Q: The target is a bacterial DUF86 domain-containing protein: MPSRDWQNRVRDVLTAIVEIREFTNGITFEQFQADRKTISAVLYNLAMIGEAVRIIPPDLEASHPEIPWNDMRGMRNIVIHEYFQVNLSIIWQTIQEDLVSLEFSLRQLLDP

The starting binder is a nanobody: QVQLQESGGGLVQPGGSLRLSCAASGFLSLFDTLSWVRQAPGEGREWVSSINNIDGTTYYADSVKGRFTIARDNVKNTLYLLMDSLKSDDTAVYYCARRNYASGYPDSWGQGTQVTVSS

The predicted pose of the binder on its target:
């Protein structure tokens, strides 16, 4: 792998965020709750965020404490271990709030 | 907008136990940190305990370690504080608070619930 592996992992996170946005654009929470295909696609992409940040170098994490590295890693565990018990209102709010802020922070990281 | 409502306070003897609840109305998110903060009469607010909403990691002030347990129920959208081995120094109004990673500050607070430990 190229020496820029962490940058490619950050781009993978951004891709997952964009996919989630595409899948949920223009729908309401009620429509989201009723759409099992969209729920599954969102959960998959949340797990991909967690997987992508697994190999981020500790030095990069230390120099960018404004980025919630541990929260992103936790997303994989939510999907794998709590799939049938996940609270969809929490997922929805994460899409609407957390992922918006995260996208901004990660784009700044790649293009200071 | 998240609104928080505490309950479960009351009068208890030293050595007793209480369970506080904090019901959230509105949506919490995965990157939220939920906390209990207390304020004794004439004192500033003192952080008691926090839980990270996504991974469940718990944190405690030294003054309550081993006696208090924080927990959450994401299905019911509720935060709990189980308080054991209560002391008179635990007498305070207990607040529930929410902080999102982006804000850096608690941005939602409950009304508080009174805990009184009297000998």
């Amino acid at each position: 792998m190229p020496s820029r592996d962490w940058q490619n992992r950050v781009r993978d996170v951004l891709t997952a965020i964009v996919e989630i946005r595409e899948f949920t654009n223009g729908i309401t929470f009620e429509q989201f709750q009723a759409d099992r295909k969209t729920i599954s696609a969102v959960l998959y992409n949340l797990a991909m965020i967690g997987e992508a940040v697994r190999i981020i170098p500790p030095d990069l994490e230390a120099s960018h404490p404004e980025i919630p590295w541990n929260d992103m890693r936790g997303m994989r565990n939510i999907v794998i271990h709590e799939y049938f018990q996940v609270n969809l209102s929490i997922i929805w709010q994460t899409i609407q709030e957390d992922l918006v802020s995260l996208e901004f922070s990660l784009r700044q990281l790649l293009d200071p | 907008q998240v609104q928080l409502q505490e309950s479960g306070g009351g009068l208890v003897q030293p050595g007793g136990s209480l369970r506080l609840s904090c019901a959230a109305s509105g949506f919490l998110s995965l990157f939220d940190t939920l906390s209990w903060v207390r304020q004794a009469p004439g004192e500033g607010r003192e952080w008691v305990s926090s839980i990270n909403n996504i991974d469940g990691t718990t944190y405690y002030a030294d003054s309550v370690k081993g006696r208090f347990t924080i927990a959450r129920d994401n299905v019911k959208n509720t935060l709990y504080l189980l308080m054991d081995s209560l002391k008179s120094d635990d007498t305070a109004v207990y607040y529930c608070a929410r902080r999102n990673y982006a804000s850096g500050y608690p941005d939602s607070w409950g009304q508080g619930t009174q805990v009184t430990v009297s000998s």

Where do they meet?

A: On a mostly helical surface, where the target's hydrophobic Pro68, Met75, Ile78 and Ile90 lie alongside its acidic Asp71, Glu97 and Asp98. All three of the binder's CDR loops touch it. Numbering is sequential along each chain, with no antibody scheme. The structures and binding effects here are all predictions, not measurements. Each trial is compared with the best design so far, called the reference.

Q: Is the binder improved by Tyr101 to Trp in CDR3?

A: It appears not; predicted binding is about the same. Either ring rests against the target's Pro68 and Ser101. Tryptophan trades hydrogen bonds to the target's backbone for one to its Asp98, apparently an even exchange. Tyrosine stays.

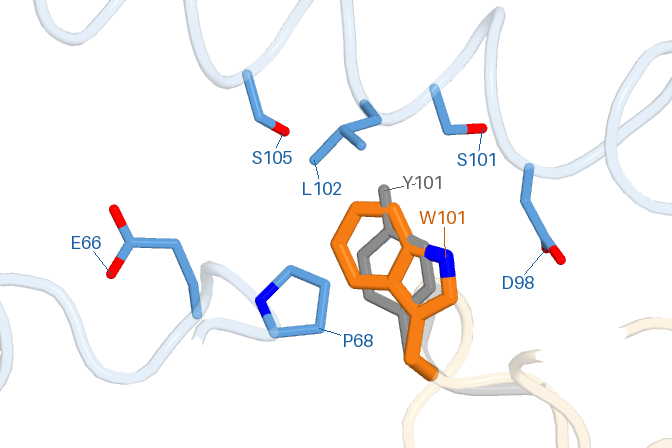
Tyr101 to Trp, with the old side chain gray, the new one orange and target residues, including Pro68, Asp98 and Ser101, blue. Each close-up shows one of several predicted models, with close polar atoms joined by dashes; the discussion ignores those that don't recur across predictions.

Q: Does Arg99 to Trp in CDR3 reduce affinity?

A: Yes, predicted affinity falls sharply. Arg99 has no stable contact with the target, yet the variant cannot be placed reliably. The arginine may support the loop's shape, but the contacts offer no explanation.

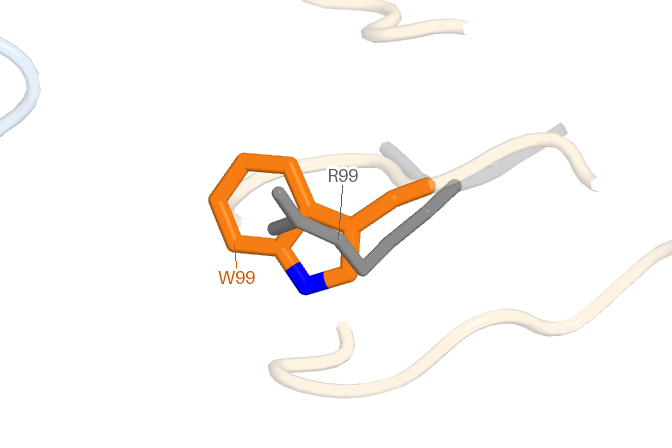
Arg99 to Trp, with no target residue near enough to draw.

Q: Is binding gained or reduced with Leu30 to Ser in CDR1?

A: Greatly reduced in the prediction, with no dependable binding pose. Leu30 lies against the target's Ile90 and Thr94, and its backbone hydrogen-bonds to that threonine. Serine is probably too small and polar to fill the same space.

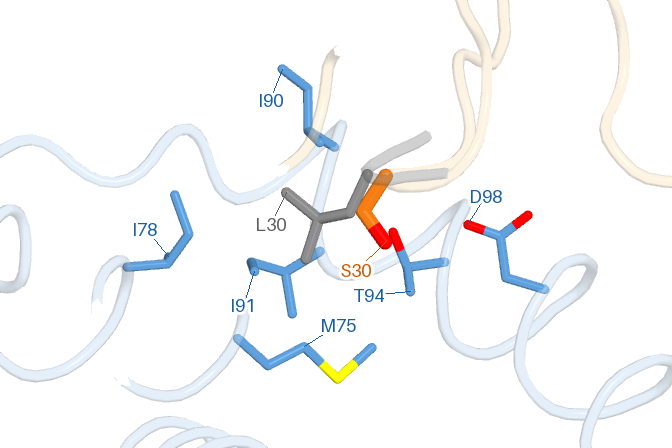
Leu30 to Ser, overlaid on the reference pose near target Ile78, Ile90 and Thr94.

Q: Is the binder improved by Ser29 to Thr in CDR1?

A: It appears not; computed binding hardly moves. Threonine keeps the hydrogen bond to target Asp98 and adds packing there. Other contacts come and go, including a lost salt bridge from binder Arg98 to target Glu97. The starting design remains the reference.

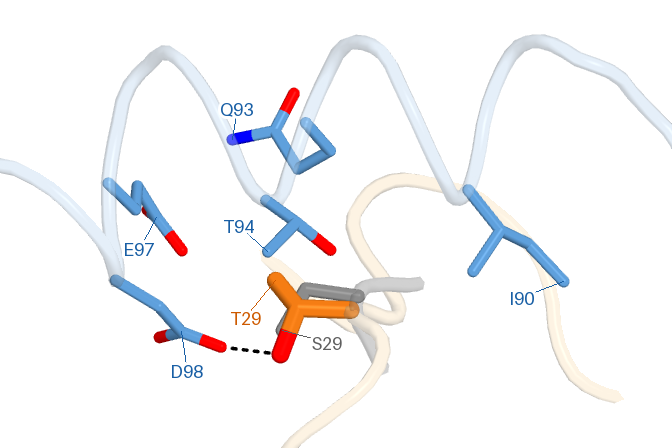
Ser29 to Thr beside target Gln93, Thr94 and Asp98.

Q: Does combining Leu28 to Gly, Ser29 to Gly and Phe31 to Leu in CDR1 with Asn52 to Tyr in CDR2 reduce affinity?

A: No, predicted affinity seems steady, and the set is not kept. The glycines only graze the target, and Tyr52 loses the hydrogen bond to target Asp71. Leu31 still covers the target's Pro68 and Met75, as phenylalanine does. That packing, with binder Leu30 intact, may be enough to hold the loop.

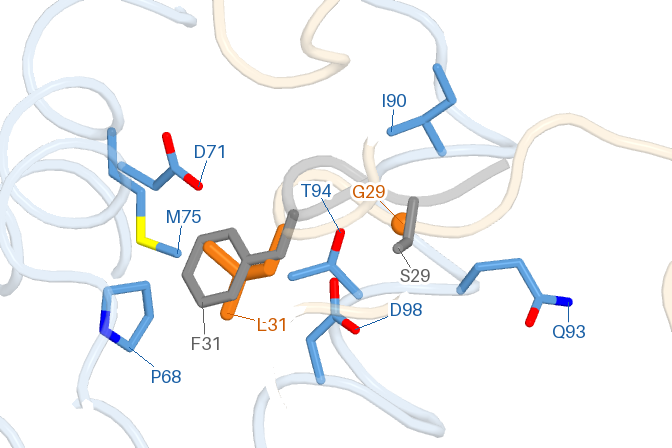
Phe31 to Leu and Ser29 to Gly near target Pro68, Met75, Thr94 and Asp98.

Q: Is binding gained or reduced with Asn53 to Ile in CDR2?

A: Gained, by prediction, and this becomes the reference. Asparagine scarcely reaches target Ile90, whereas isoleucine settles against it. Pairing two hydrophobic side chains seems to outweigh losing the hydrogen bond from binder Asn52 to target Asp71.

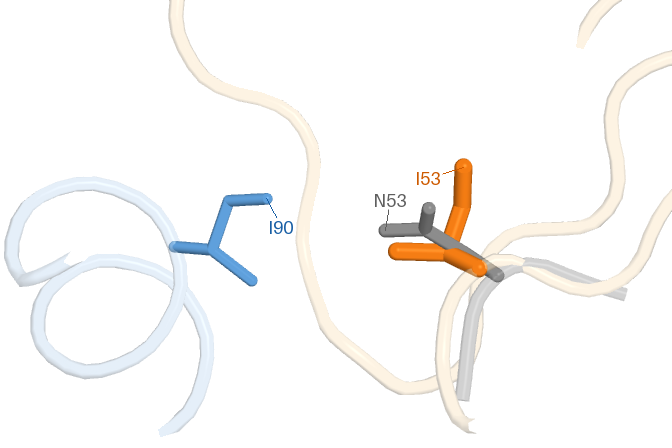
Asn53 to Ile next to target Ile90.

Q: Is the binder improved by Asn100 to Arg in CDR3?

A: It appears not; modelled binding worsens. A hydrogen bond to target Asp98 becomes a salt bridge, but binder Leu30 loses a backbone hydrogen bond to that same aspartate, and binder Phe27 loses some packing. Fitting the longer side chain may disturb CDR1.

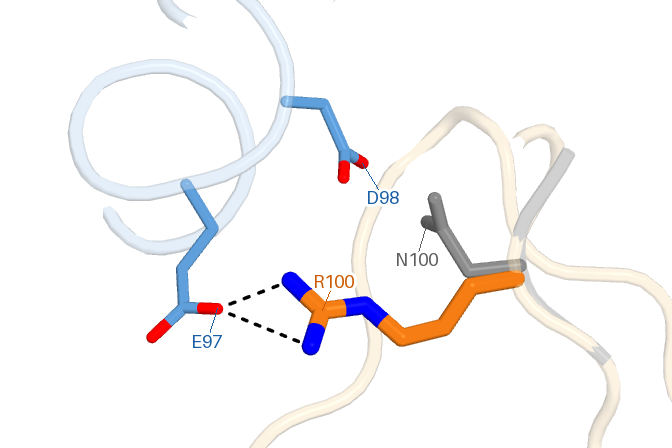
Arg replacing Asn100 beside target Glu97 and Asp98.

Q: Does combining Ser29 to Thr, Phe31 to Leu, Ile54 to Val and Ala102 to Lys reduce affinity?

A: No, predicted affinity increases, and all four carry forward. In CDR3, where alanine only brushes the target, Lys102 forms a salt bridge with target Asp98 and a hydrogen bond to the backbone of target Glu97. Thr29 adds packing against that aspartate, while the smaller Leu31 and Val54 still touch target Met75. Lysine's charge suits this acidic patch, but the trial cannot credit any one mutation.

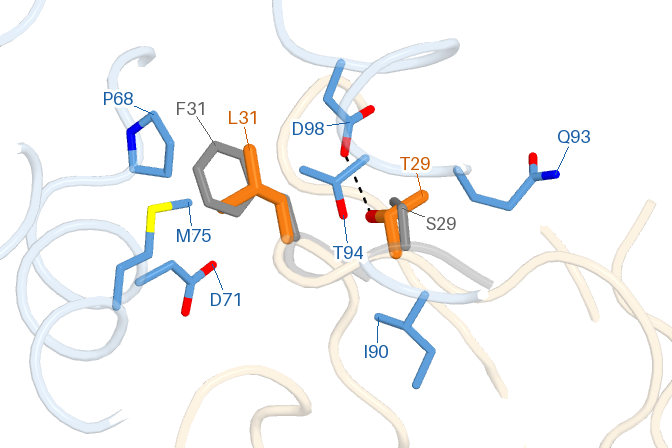
Phe31 to Leu and Ser29 to Thr among target Pro68, Met75, Thr94 and Asp98.

Q: Is binding gained or reduced with Asn52 to Thr?

A: Predicted binding is gained, so Thr52 joins the reference. Both side chains merely skim target Asp71, but nearby binder Asp55 picks up a hydrogen bond to target Asn77. The benefit may be indirect, through the way CDR2 sits.

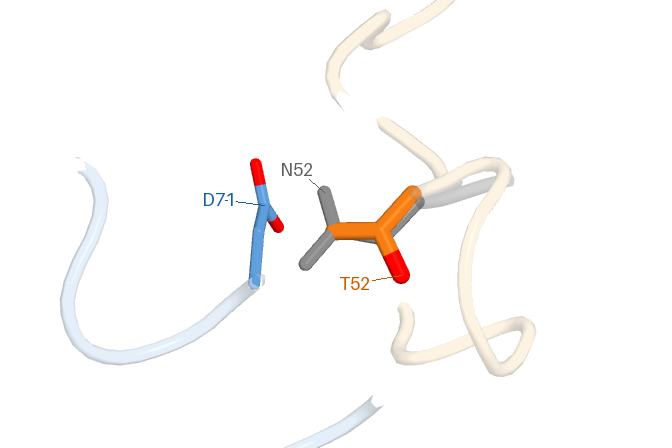
Asn52 to Thr near target Asp71.

Q: Is this reference improved by Tyr101 to Trp?

A: It appears not; expected binding is again about level. Tryptophan keeps the packing on target Pro68 and Leu102 and hydrogen-bonds to target Asp98, while the binder's framework Asn74 loses its backbone bond to target Asn87. Either aromatic seems to serve, and tyrosine stays.

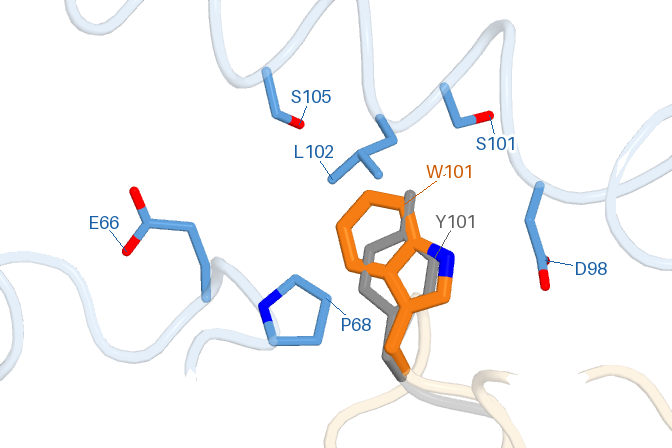
Tyr101 to Trp against target Pro68, Asp98 and Leu102.

Q: Does Arg99 to Tyr reduce affinity?

A: Yes, computed affinity decreases. Neither residue makes lasting contact with the target, so the interface gives no reason. With both aromatic replacements faring worse, a role for arginine within the binder is plausible.

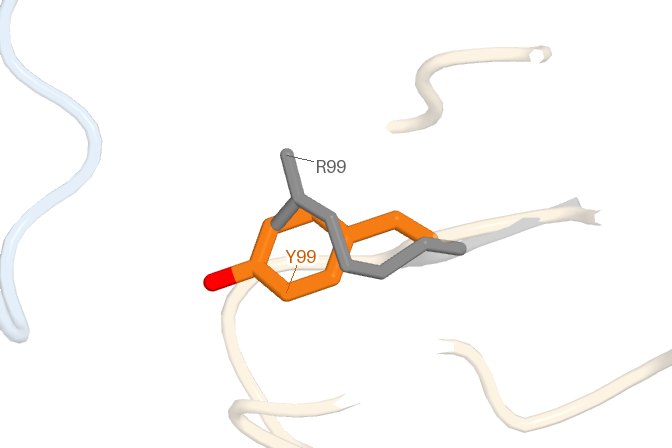
Arg99 to Tyr, with no target residue within drawing range.

Q: Is binding gained or reduced with Val54 to Glu in CDR2?

A: Heavily reduced, the prediction says. In the reference, valine nestles against the target's Asp71, Gly74, Met75 and Ile78. Glutamate loses the last two and brings a negative charge close to that aspartate, probably adding repulsion to the loss of hydrophobic packing.

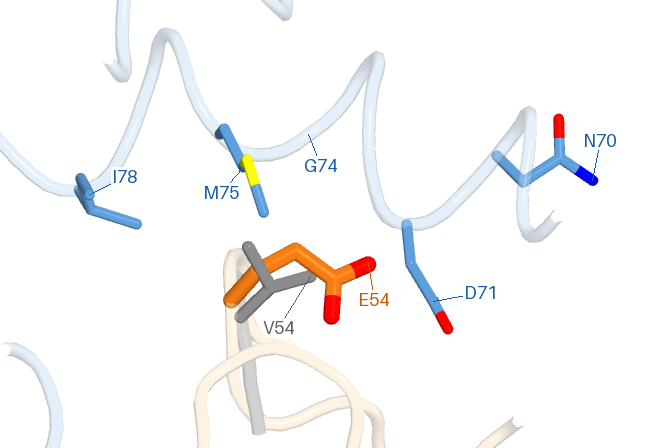
Val54 to Glu beside target Asp71, Gly74, Met75 and Ile78.

Q: Is the binder improved by Thr29 to Ser, Leu31 to Phe, Ile53 to Asn and Lys102 to Arg together?

A: It appears not; predicted binding is far worse. Asn53 gives up the packing on target Ile90. Arg102 keeps the salt bridge but loses the bond to the backbone of target Glu97, and binder Asp55 loses its bond to target Asn77. Phe31 touches more of the target without rescuing the set. The individual costs cannot be separated.

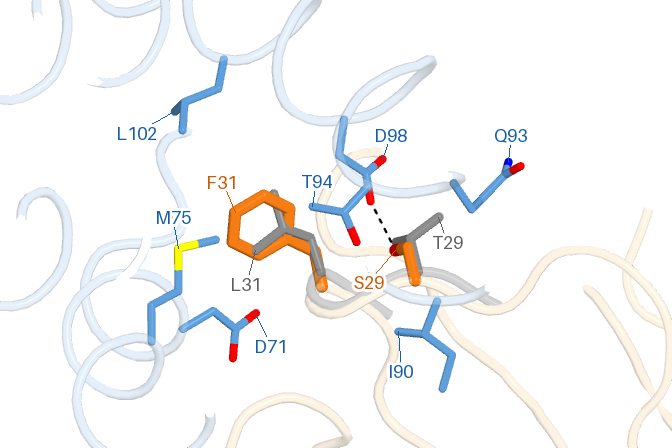
Leu31 to Phe and Thr29 to Ser near target Met75, Thr94, Asp98 and Leu102.

Q: Does combining Leu28 to Val, Leu30 to Met, Thr33 to Ala and Val54 to Lys reduce affinity?

A: Yes, modelled affinity drops steeply, and no trustworthy pose emerges. In the reference, Leu28 and Leu30 both lean on target Ile90, Val54 covers target Met75, and Thr33 hardly meets the target. Changing several hydrophobic contacts at once may be the cause, though no single mutation can be blamed.

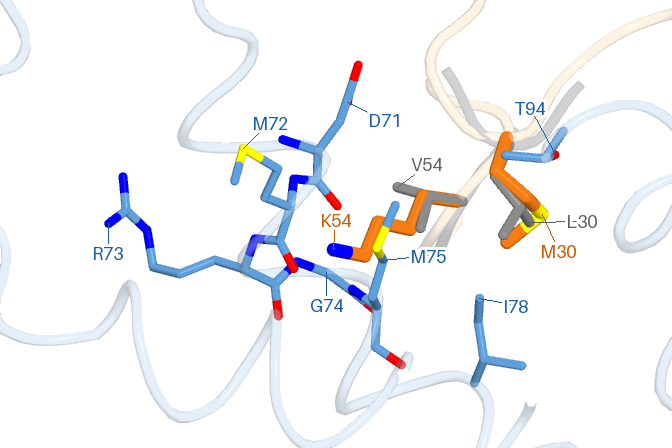
Leu30 to Met and Val54 to Lys, overlaid on the reference pose near target Asp71, Met75, Ile78 and Thr94.

Q: Is binding gained or reduced with Leu30 to Asn?

A: Predicted binding is severely reduced, and the pose becomes uncertain. Leu30 now sits among the target's Ile78, Ile90, Ile91 and Thr94. Asparagine is close to leucine in size but polar, so together with the serine result it suggests that this spot needs hydrophobic character as well as bulk.

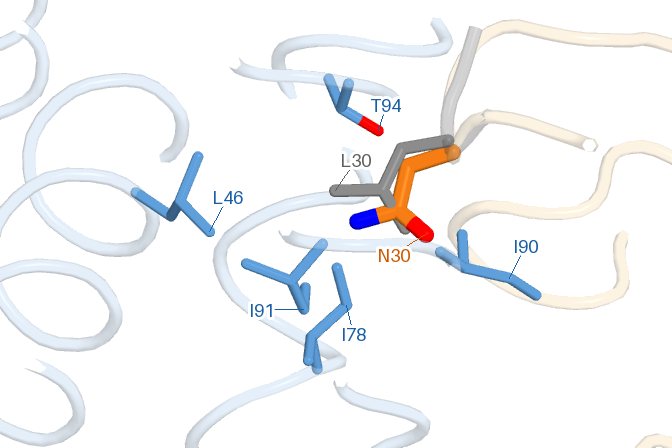
Leu30 to Asn, overlaid on the reference pose among target Ile78, Ile90, Ile91 and Thr94.

Q: Is the binder improved by returning Val54 to Ile?

A: It appears not; computed binding worsens. Isoleucine touches the same target residues, but binder Leu31 loses target Pro68 and Met75, and binder Asp55 loses its bond to target Asn77. The extra carbon may push these neighbours out of place.

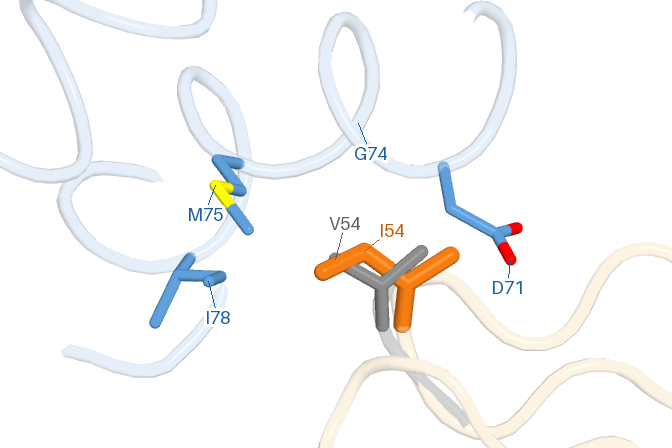
Val54 to Ile against target Asp71, Gly74, Met75 and Ile78.

Q: Does Thr29 to Leu reduce affinity?

A: Yes, it is predicted to decrease. Leucine touches target Gln93 and Glu97 but leaves target Thr94 and Asp98. It is bulkier and lacks the hydroxyl that can bond to the aspartate. Since glycine is tolerated here in an earlier combination, bulk may matter as much as the missing bond.

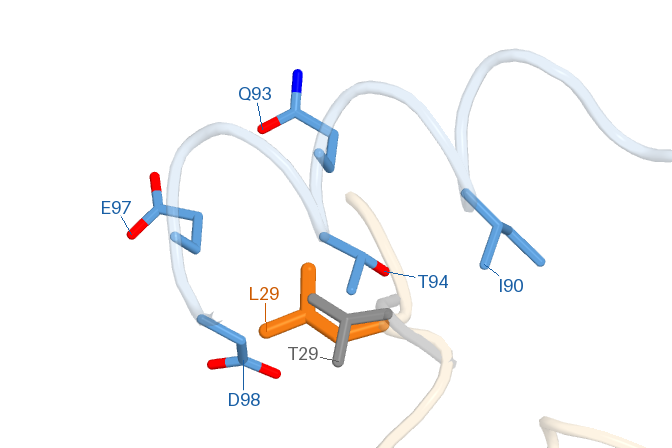
Thr29 to Leu near target Gln93, Thr94, Glu97 and Asp98.

Q: Which design is best overall?

A: The one carrying Ser29 to Thr, Phe31 to Leu, Asn52 to Thr, Asn53 to Ile, Ile54 to Val and Ala102 to Lys. It is predicted to bind far better than the starting design, with a confidently modelled interface.

Its sequence is: QVQLQESGGGLVQPGGSLRLSCAASGFLTLLDTLSWVRQAPGEGREWVSSITIVDGTTYYADSVKGRFTIARDNVKNTLYLLMDSLKSDDTAVYYCARRNYKSGYPDSWGQGTQVTVSS

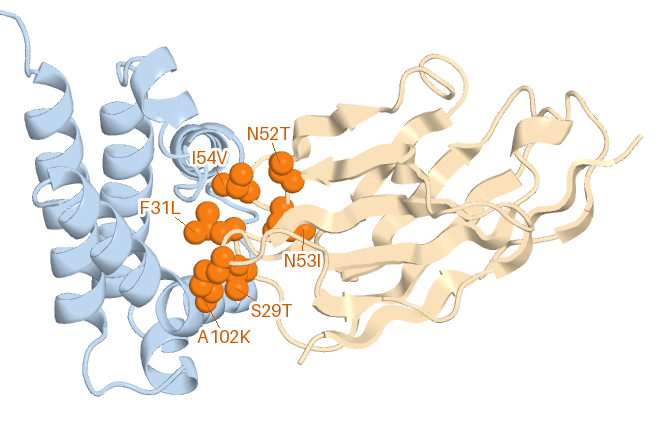
The final complex, with the target pale blue, the binder pale orange and the mutated side chains as orange spheres.

Q: What does this target want from a binder?

A: The predictions favor well-fitted hydrophobic side chains bordered by polar contacts. Binder Leu30 fills the target's isoleucine cluster, Ile53 covers target Ile90, and Leu31 and a compact Val54 meet target Met75. Around target Asp98, they favor the binder's small Thr29, neutral Asn100, an aromatic at 101 and positive Lys102, although the mutations at 29, 31 and 102 show a gain only as part of a group. Binder Thr52 and Arg99 are preferred despite little direct contact.

They disfavor polar residues at binder position 30, a negative charge or extra bulk at 54, leucine at 29, aromatics at 99, and arginine at 100, even with its salt bridge.